Designing a two-helix minibinder against a zinc-ribbon domain-containing protein

The target is a zinc-ribbon domain-containing protein from an unclassified Anabaena.

Target sequence: MNFLFVGWLIGLIPGLTAYKKGRNFLNWWMYGHLLFIVAFPHALLLKETENSLINRGILKNCPYCAEVVKKEAKVCKHCGNQLN

Starting binder sequence: SHKEEVLIDGLIHIVFNPPMIKVTERKIERLKDIAEDFKEEAKEEEKKNKKKAKKLKEDIKDIEEVIKDLEADVKTQKIVAKISVIIHIALLLA

The two are predicted to dock like this:
């Protein structure tokens, strides 16, 4: 049995949980397969981040570069495209 | 075979932990810039429309709370990266 493969599968659990809450998947995947007993409860306790701000109408994603901008922004200052 | 697996995983951690932490740090910088823009707008709106200025201040608080949460995440991941190096070395020596 390949221990690396099993560990990498287990790491997906905290990795995806944290990613849905706006954290970096790769950092949490590495954390998860290395320290699963700590990482998974930690991931469950995380608060939403950018998605919380978008859902409350404070910010929006640019449809062209996916960067976060002000809700009322008319131009994305990251990619320069005109926004509605 | 187990030693090879530990070495491969350890190299993945060393190569990828720092740049992925940097991605989060850049996200924090972008949110701080947005919060500063809201602070300047709230300062201007305080003179014209106190209701809008109050909403902007509430939005600033929400953004700053997210920034605090992401800064805590960066701190955690820097600690995890150090622990990762220690654990992989220990496993290679066992």
């Amino acid at each position: 049995m390949n221990f690396l493969f099993v560990g990498w599968l287990i790491g997906l659990i905290p990795g995806l949980t944290a990613y849905k809450k706006g954290r970096n998947f790769l950092n949490w995947w590495m954390y998860g397969h290395l320290l699963f007993i700590v990482a998974f409860p930690h991931a469950l306790l995380l608060k939403e981040t950018e998605n919380s701000l978008i859902n409350r109408g404070i910010l929006k994603n640019c449809p062209y570069c996916a960067e976060v901008v002000k809700k009322e922004a008319k131009v994305c200052k990251h990619c320069g495209n005109q926004l509605n | 075979s187990h030693k090879e697996e530990v070495l491969i995983d350890g190299l993945i951690h060393i190569v990828f932990n720092p740049p992925m932490i940097k991605v989060t740090e850049r996200k924090i910088e972008r949110l701080k810039d947005i919060a500063e823009d809201f602070k300047e707008e709230a300062k201007e709106e305080e003179k014209k429309n106190k209701k809008k200025a109050k909403k902007l201040k509430e939005d600033i608080k929400d953004i700053e709370e997210v920034i605090k949460d992401l800064e805590a995440d960066v701190k955690t991941q820097k600690i995890v990266a150090k622990i990762s190096v220690i654990i992989h070395i220990a496993l290679l020596l066992a």

Everything reported below, the structures as well as the effects on binding, is computed from predicted models of the interface, and none of it has been measured.

1. The starting design is the first running best, and candidate 1 makes two swaps near the end of its helix 2: S84G and I87W. In the running best, S84 only grazes the target's L34, while I87 packs against it. Bearing the S84G and I87W substitutions, the binder is predicted to bind the target less strongly, so the running best stays. W87 still rests on L34 but finds no new partner, and G84 remains marginal. Further off, binder E5 loses its hydrogen bond to the backbone of target L4, and D73 loses its contact with R23. Perhaps the extra bulk of tryptophan simply isn't repaid here.

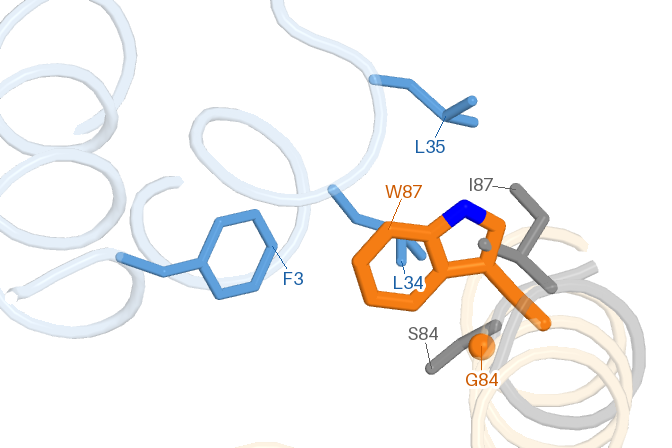
Close-up of I87W and S84G near target residues F3, L34 and L35, with the old side chains in gray, the new ones in orange and the target's residues in blue. These views use one predicted model apiece and draw its polar contacts as dashes; the text counts only contacts that most of the models share.

2. Candidate 2 swaps two helix 1 residues, M20F and R30K. M20 packs on the target's N24 and L26; R30 packs on E67 and H78 and forms a salt bridge with E67. M20F with R30K was evaluated for its effect on binding to the target, and the predicted call is unfavorable; neither swap is kept. F20 touches the same two residues as methionine did. K30 holds the salt bridge and the H78 contact but no longer packs on E67. Binder E5 and D9 also lose contacts with L4. Lysine keeps arginine's charge but is a smaller group, which may account for part of the loss.

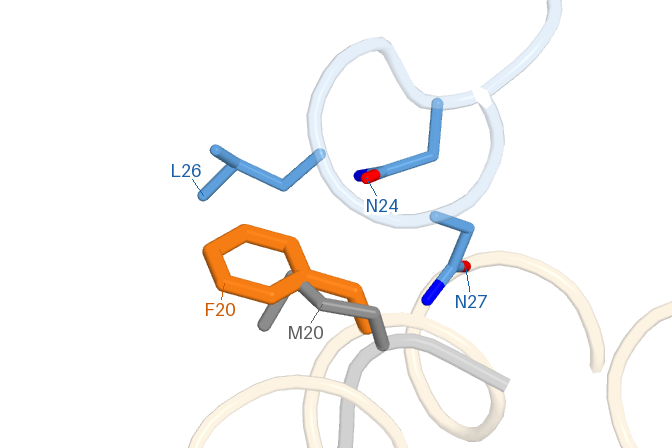
Close-up of M20F near target residues N24, L26 and N27.

3. Candidate 3 carries D9N and F38G, both in helix 1. D9 hydrogen-bonds to the target's W8 and H33 and packs on L4 and H33, while F38 packs on I58 and K70. D9N with F38G leaves the binder a stronger one by prediction, and both swaps are carried forward into a new running best. N9 keeps both hydrogen bonds and the L4 contact, though not the packing on H33. G38 has no steady contact with the target, and neighboring D37 stops packing on K70. Asparagine is polar but uncharged, so it may serve these partners without the cost of burying a charge. Why losing F38 is tolerated, the contacts don't say.

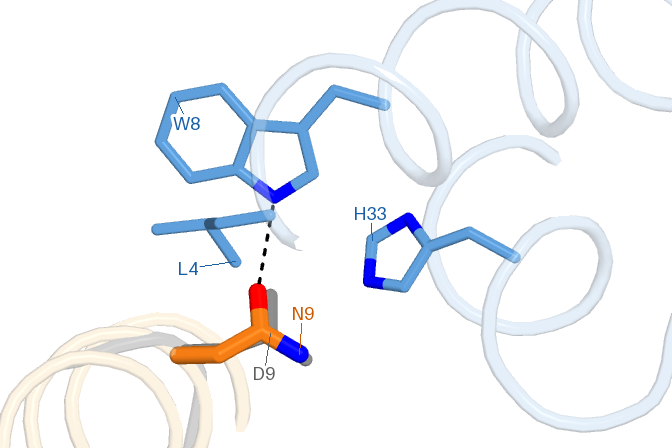
Close-up of D9N near target residues L4, W8 and H33.

4. Candidate 4 pairs I34L in helix 1 with V66N in helix 2. In the running best, I34 packs on the target's L59, V69 and K70, and V66 on T49 and L53. It is I34L with V66N whose consequences for binding are predicted here: binding worsens, and the running best is unchanged. L34 drops L59. N66 keeps both of its neighbors and adds a side-chain hydrogen bond to the backbone of E50, yet nearby D62 loses I58 and I63 loses both L53 and I58. A polar side chain probably suits this greasy patch less well than valine, although the pair can't be separated.

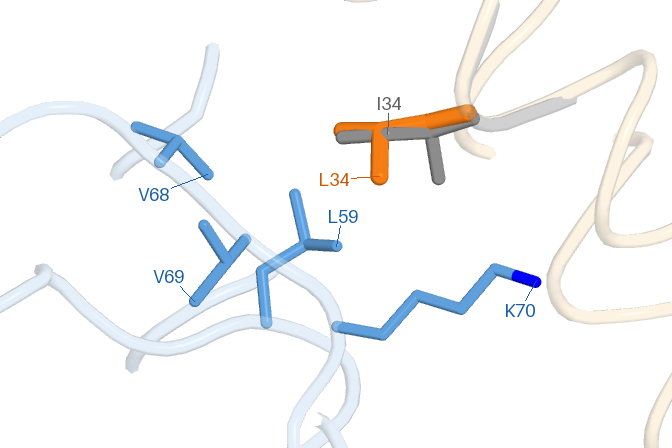
Close-up of I34L near target residues L59, V68, V69 and K70.

5. Candidate 5 makes the helix 1 swaps E5V and N9T. E5 hydrogen-bonds to the target's N2 and to the backbone of L4, packing on both; N9 packs on L4 and hydrogen-bonds to W8 and H33. Bearing the E5V and N9T substitutions, the binder is predicted to bind the target much less strongly, and the swaps are dropped. V5 keeps only L4, and T9 does little more than brush H33. Binder H2 also lets go of F3, and I12 of W8. The likely reason is the loss of hydrogen bonds at both positions, since valine has no polar group to offer and the shorter threonine doesn't replace asparagine's bonds.

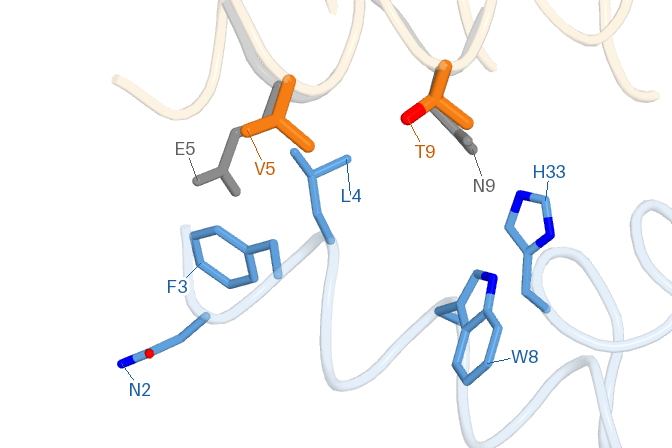
Close-up of N9T and E5V near target residues N2, F3, L4, W8 and H33.

6. Candidate 6 alters adjacent helix 2 residues with D62Y and I63K. D62 forms a salt bridge with the target's R56 and packs on R56 and I58; I63 packs on L53 and I58. D62Y with I63K was evaluated for its effect on binding to the target, and the predicted call is unfavorable, so the running best stands. Y62 gains a hydrogen bond to S52 and packs on S52, L53 and R56, but the salt bridge is gone. K63 has only faint contact with L53 and I58. A charged lysine is probably a poor replacement for isoleucine against those two hydrophobic residues.

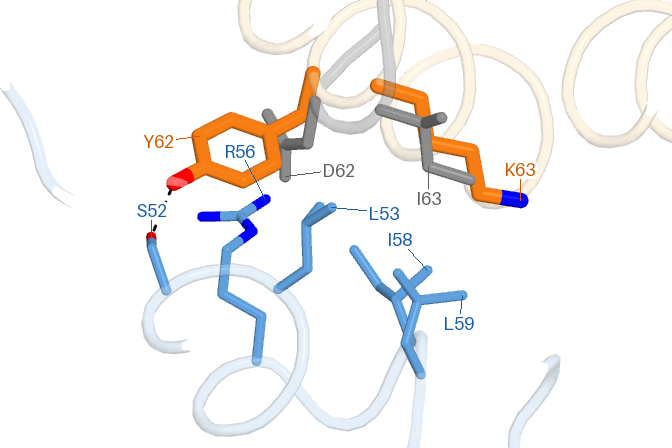
Close-up of D62Y and I63K near target residues S52, L53, R56, I58 and L59.

7. Candidate 7 combines M20L in helix 1 with Q77M in helix 2. M20 packs on the target's N24 and L26, and Q77 on N27. M20L with Q77M leaves the binder a much weaker one by prediction, and the running best stays. L20 retains L26 but loses N24. M77 reaches more of the target, packing on N27, W28 and Y31, and D73 gains a salt bridge with R23. Against that, N17 loses its backbone hydrogen bond to N27, and F16 its contact with M30. The local gains evidently don't compensate, and the pair leaves open which swap does the harm.

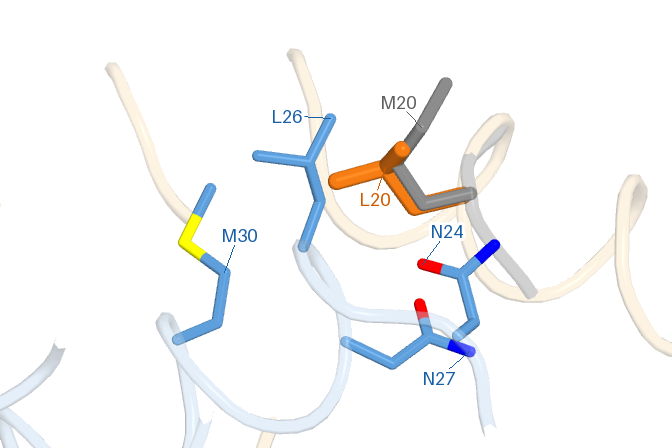
Close-up of M20L near target residues N24, L26, N27 and M30.

8. Candidate 8 brings two helix 2 swaps, L70T and Q77Y. L70 packs on the target's T49, and Q77 on N27. It is L70T with Q77Y whose consequences for binding are predicted here: binding worsens greatly, and neither swap is kept. T70 hardly meets T49. Y77 packs on N27 and W28 and hydrogen-bonds to W28, and D73 gains a salt bridge with R23. Yet N17 loses both its backbone and side-chain hydrogen bonds to N27. The smaller, more polar threonine may also give up useful hydrophobic contact at position 70.

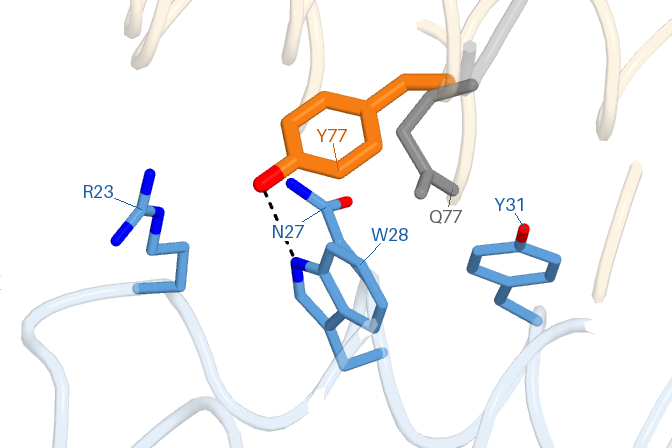
Close-up of Q77Y near target residues R23, N27, W28 and Y31.

9. Candidate 9 joins N17H in helix 1 to D69Y in helix 2. N17 hydrogen-bonds to the target's N27 through both backbone and side chain and packs on M30; D69 lies at the fringe, close to R23 and K47. Bearing the N17H and D69Y substitutions, the binder is predicted to bind the target with about the same strength, so the running best is retained. H17 keeps both hydrogen bonds and the M30 contact and also packs on N27. Y69 now packs on K47, while F16 loses M30. Histidine, also polar, seems able to stand in for asparagine here.

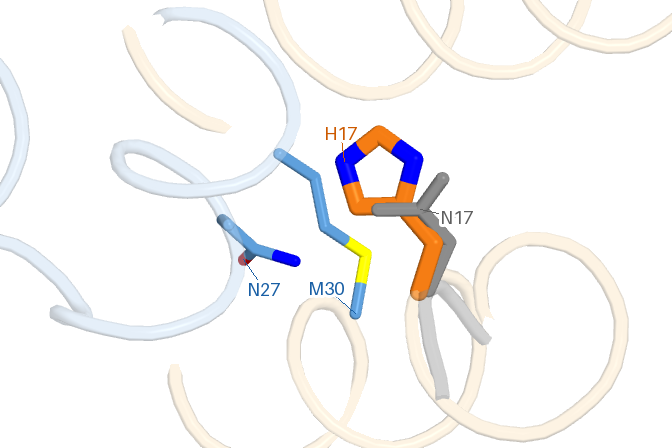
Close-up of N17H near target residues N27 and M30.

10. Candidate 10 makes the helix 1 swaps I12L and K27R. I12 packs on the target's W8. K27 forms a salt bridge with E50, packs on it, and hydrogen-bonds to the backbone of G22. I12L with K27R was evaluated for its effect on binding to the target, and the predicted call is favorable; both swaps are carried forward, making this the running best. L12 touches W29 as well as W8. R27 keeps the salt bridge and the hydrogen bond, though not the packing on E50, which L31 now takes up. F16 loses M30. Leucine's added contact with a second tryptophan is a plausible contributor, but the two swaps were not tested apart.

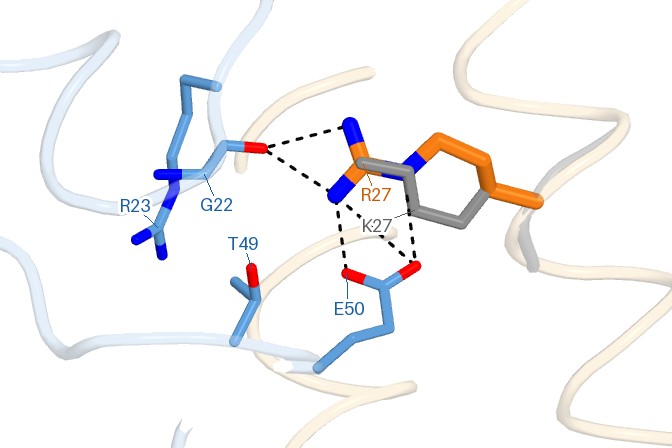
Close-up of K27R near target residues G22, R23, T49 and E50.

11. Candidate 11 sets M20Q in helix 1 beside V80N in helix 2. M20 packs on the target's N24 and L26, and V80 on Y31. M20Q with V80N leaves the binder a much weaker one by prediction, and the running best is unchanged. Q20 keeps both neighbors and adds a backbone hydrogen bond to N24; N80 still packs on Y31. Elsewhere, E5 loses its hydrogen bond to the L4 backbone, N9 its packing on L4, and L12 its contact with W29. Both swaps put polar groups where hydrophobic ones sat, which may be costly even with the contacts kept.

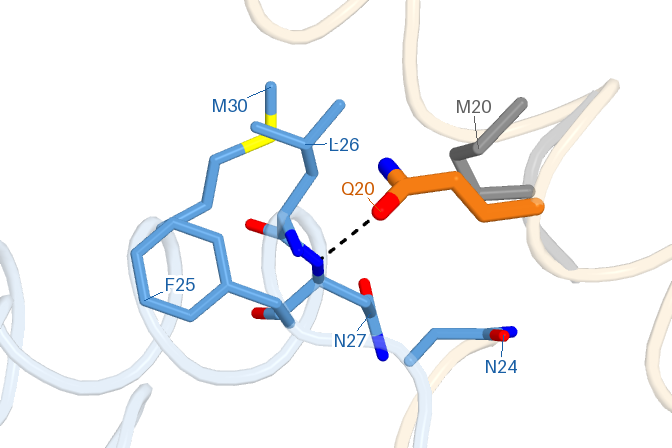
Close-up of M20Q near target residues N24, F25, L26, N27 and M30.

12. Candidate 12 has two helix 2 swaps, D62G and H88N. D62 forms a salt bridge with the target's R56 and packs on R56 and I58, whereas H88 scarcely meets L34. It is D62G with H88N whose consequences for binding are predicted here: binding worsens greatly, and the running best stays. G62 is left with slight contact to L53 and R56, and N88 has no steady contact. H2 loses F3, E5 its hydrogen bond to L4, and L12 its hold on W29. Glycine has no side chain to answer the charge on R56, a likely part of the cost.

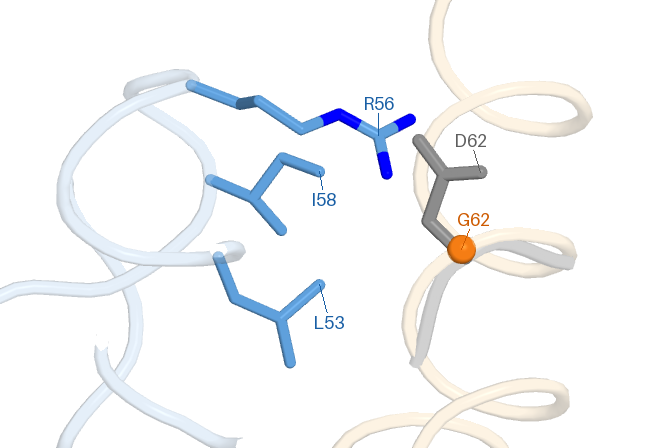
Close-up of D62G near target residues L53, R56 and I58.

13. Candidate 13 pairs N17L in helix 1 with H88W in helix 2. N17 makes backbone and side-chain hydrogen bonds to the target's N27 and packs on M30; H88 is marginal at L34. Bearing the N17L and H88W substitutions, the binder is predicted to bind the target much less strongly, and neither is kept. L17 packs on N27 and M30, but both hydrogen bonds vanish. W88 finds no steady contact. D69 and D73 pick up contacts with R23 and W28, while E5, L12 and H13 each lose one. Leucine's inability to hydrogen-bond through its side chain probably matters at N27.

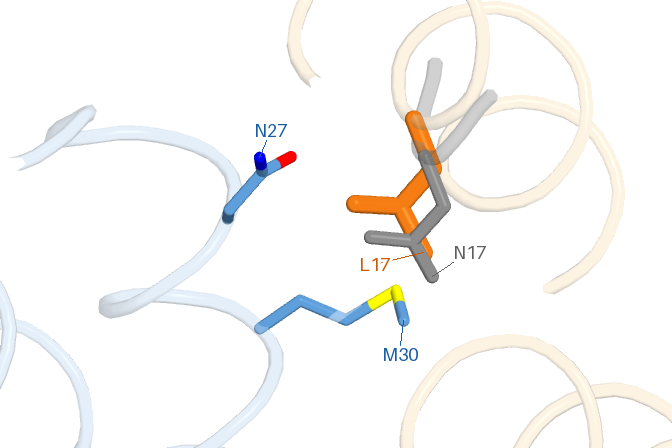
Close-up of N17L near target residues N27 and M30.

14. Candidate 14 combines R30Q in helix 1 with D62E in helix 2. R30 forms a salt bridge with the target's E67 and both packs on and hydrogen-bonds to H78; D62 forms a salt bridge with R56 and packs on R56 and I58. R30Q with D62E was evaluated for its effect on binding to the target, and the predicted call is unfavorable, leaving the running best in place. Q30 only packs on H78. E62 holds the salt bridge but no longer packs on R56 or I58. Uncharged glutamine cannot pair with E67's charge, which may explain some of the loss.

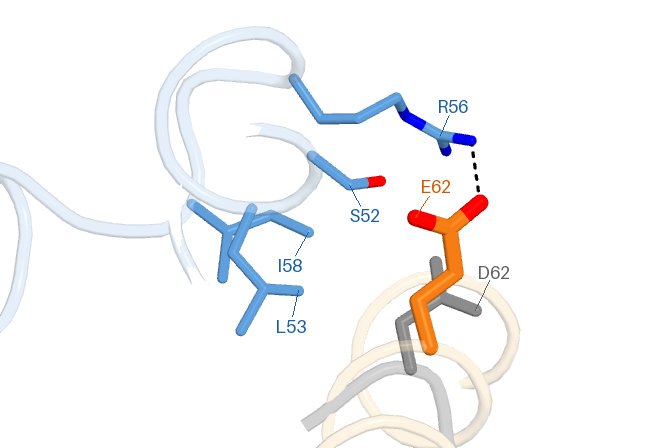
Close-up of D62E near target residues S52, L53, R56 and I58.

15. Candidate 15 places two tyrosines in helix 2, D73Y and Q77Y. D73 packs on the target's R23 and hydrogen-bonds to W28, and Q77 packs on N27. D73Y with Q77Y leaves the binder a much weaker one by prediction, so the running best stays. The model doesn't settle on a reliable placement for either tyrosine, so there are no new contacts to interpret. What is certain is that tyrosine lacks aspartate's negative charge, which may matter beside R23.

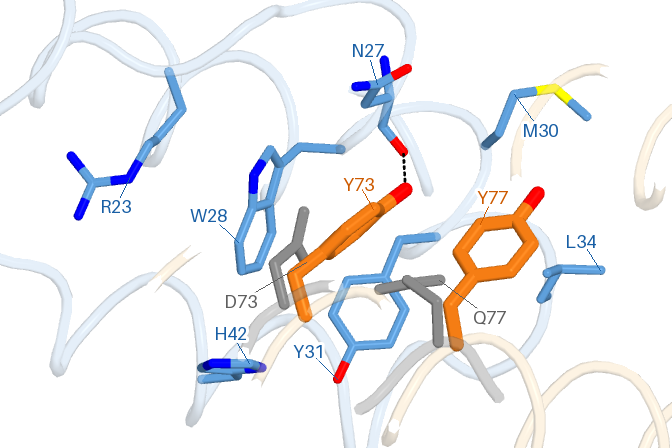
Close-up of D73Y and Q77Y near target residues R23, N27, W28, M30, Y31, L34 and H42.

16. Candidate 16 has D73Y again, this time with Q77L. The residues replaced are the same: D73, in contact with the target's R23 and W28, and Q77, against N27. It is D73Y with Q77L whose consequences for binding are predicted here: binding worsens greatly, and the swaps are not carried forward. Again the modelled positions of both new side chains are too uncertain to read, so the contacts offer no explanation of their own.

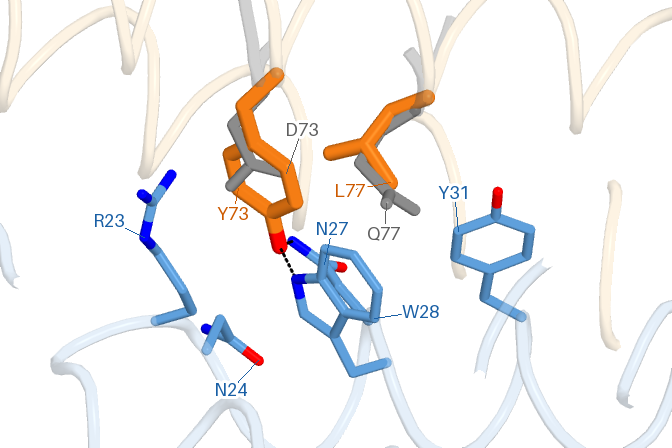
Close-up of D73Y and Q77L near target residues R23, N24, N27, W28 and Y31.

The overall best is therefore candidate 10, which carries D9N, I12L, K27R and F38G and is predicted to bind far more strongly than the starting design.

Final binder sequence: SHKEEVLINGLLHIVFNPPMIKVTERRIERLKDIAEDGKEEAKEEEKKNKKKAKKLKEDIKDIEEVIKDLEADVKTQKIVAKISVIIHIALLLA

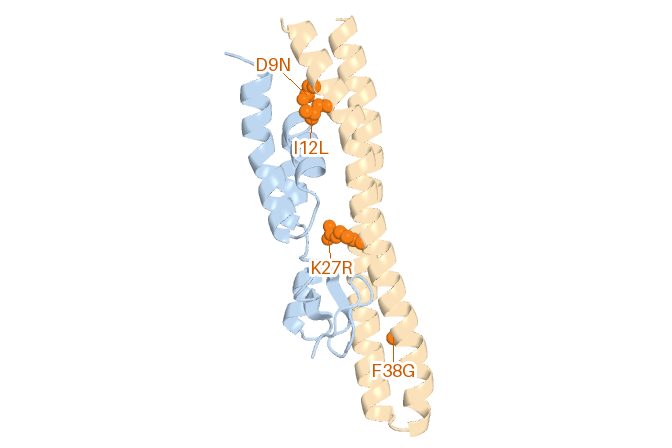
The whole final complex, with the target in pale blue, the binder in pale orange and the side chains that differ from the start shown as orange spheres.

What this target wants, as far as the predictions go, is a binder whose two helices mix hydrophobic packing with well-placed polar and charged groups. On helix 1, position 9 favors a neutral, hydrogen-bonding asparagine facing W8 and H33; threonine fares badly there, though alongside E5V. Position 12 favors leucine against W8 and W29. Position 17 needs a polar side chain that can bond to N27: asparagine and histidine look equivalent, while leucine comes with a large loss. Position 20 favors methionine, since phenylalanine, leucine and glutamine all accompany weaker predicted binding. Positions 27 and 30 suit arginine, opposite the acidic E50 and E67.

On helix 2, position 62 favors aspartate, which pairs with R56 and still packs on I58; tyrosine, glycine and even glutamate appear in weaker candidates. Positions 63, 66 and 70 seem best left hydrophobic beside L53, I58 and T49. D73 and Q77 are best left alone: every candidate that changes Q77 falls far behind, including both that also change D73.

The things to avoid are giving up a salt bridge or the N27 hydrogen bonds, putting polar groups into the hydrophobic patches, and trusting added bulk or a new local contact to pay for losses elsewhere. Because every candidate changes two residues at once, these remain leanings about single positions, not isolated effects.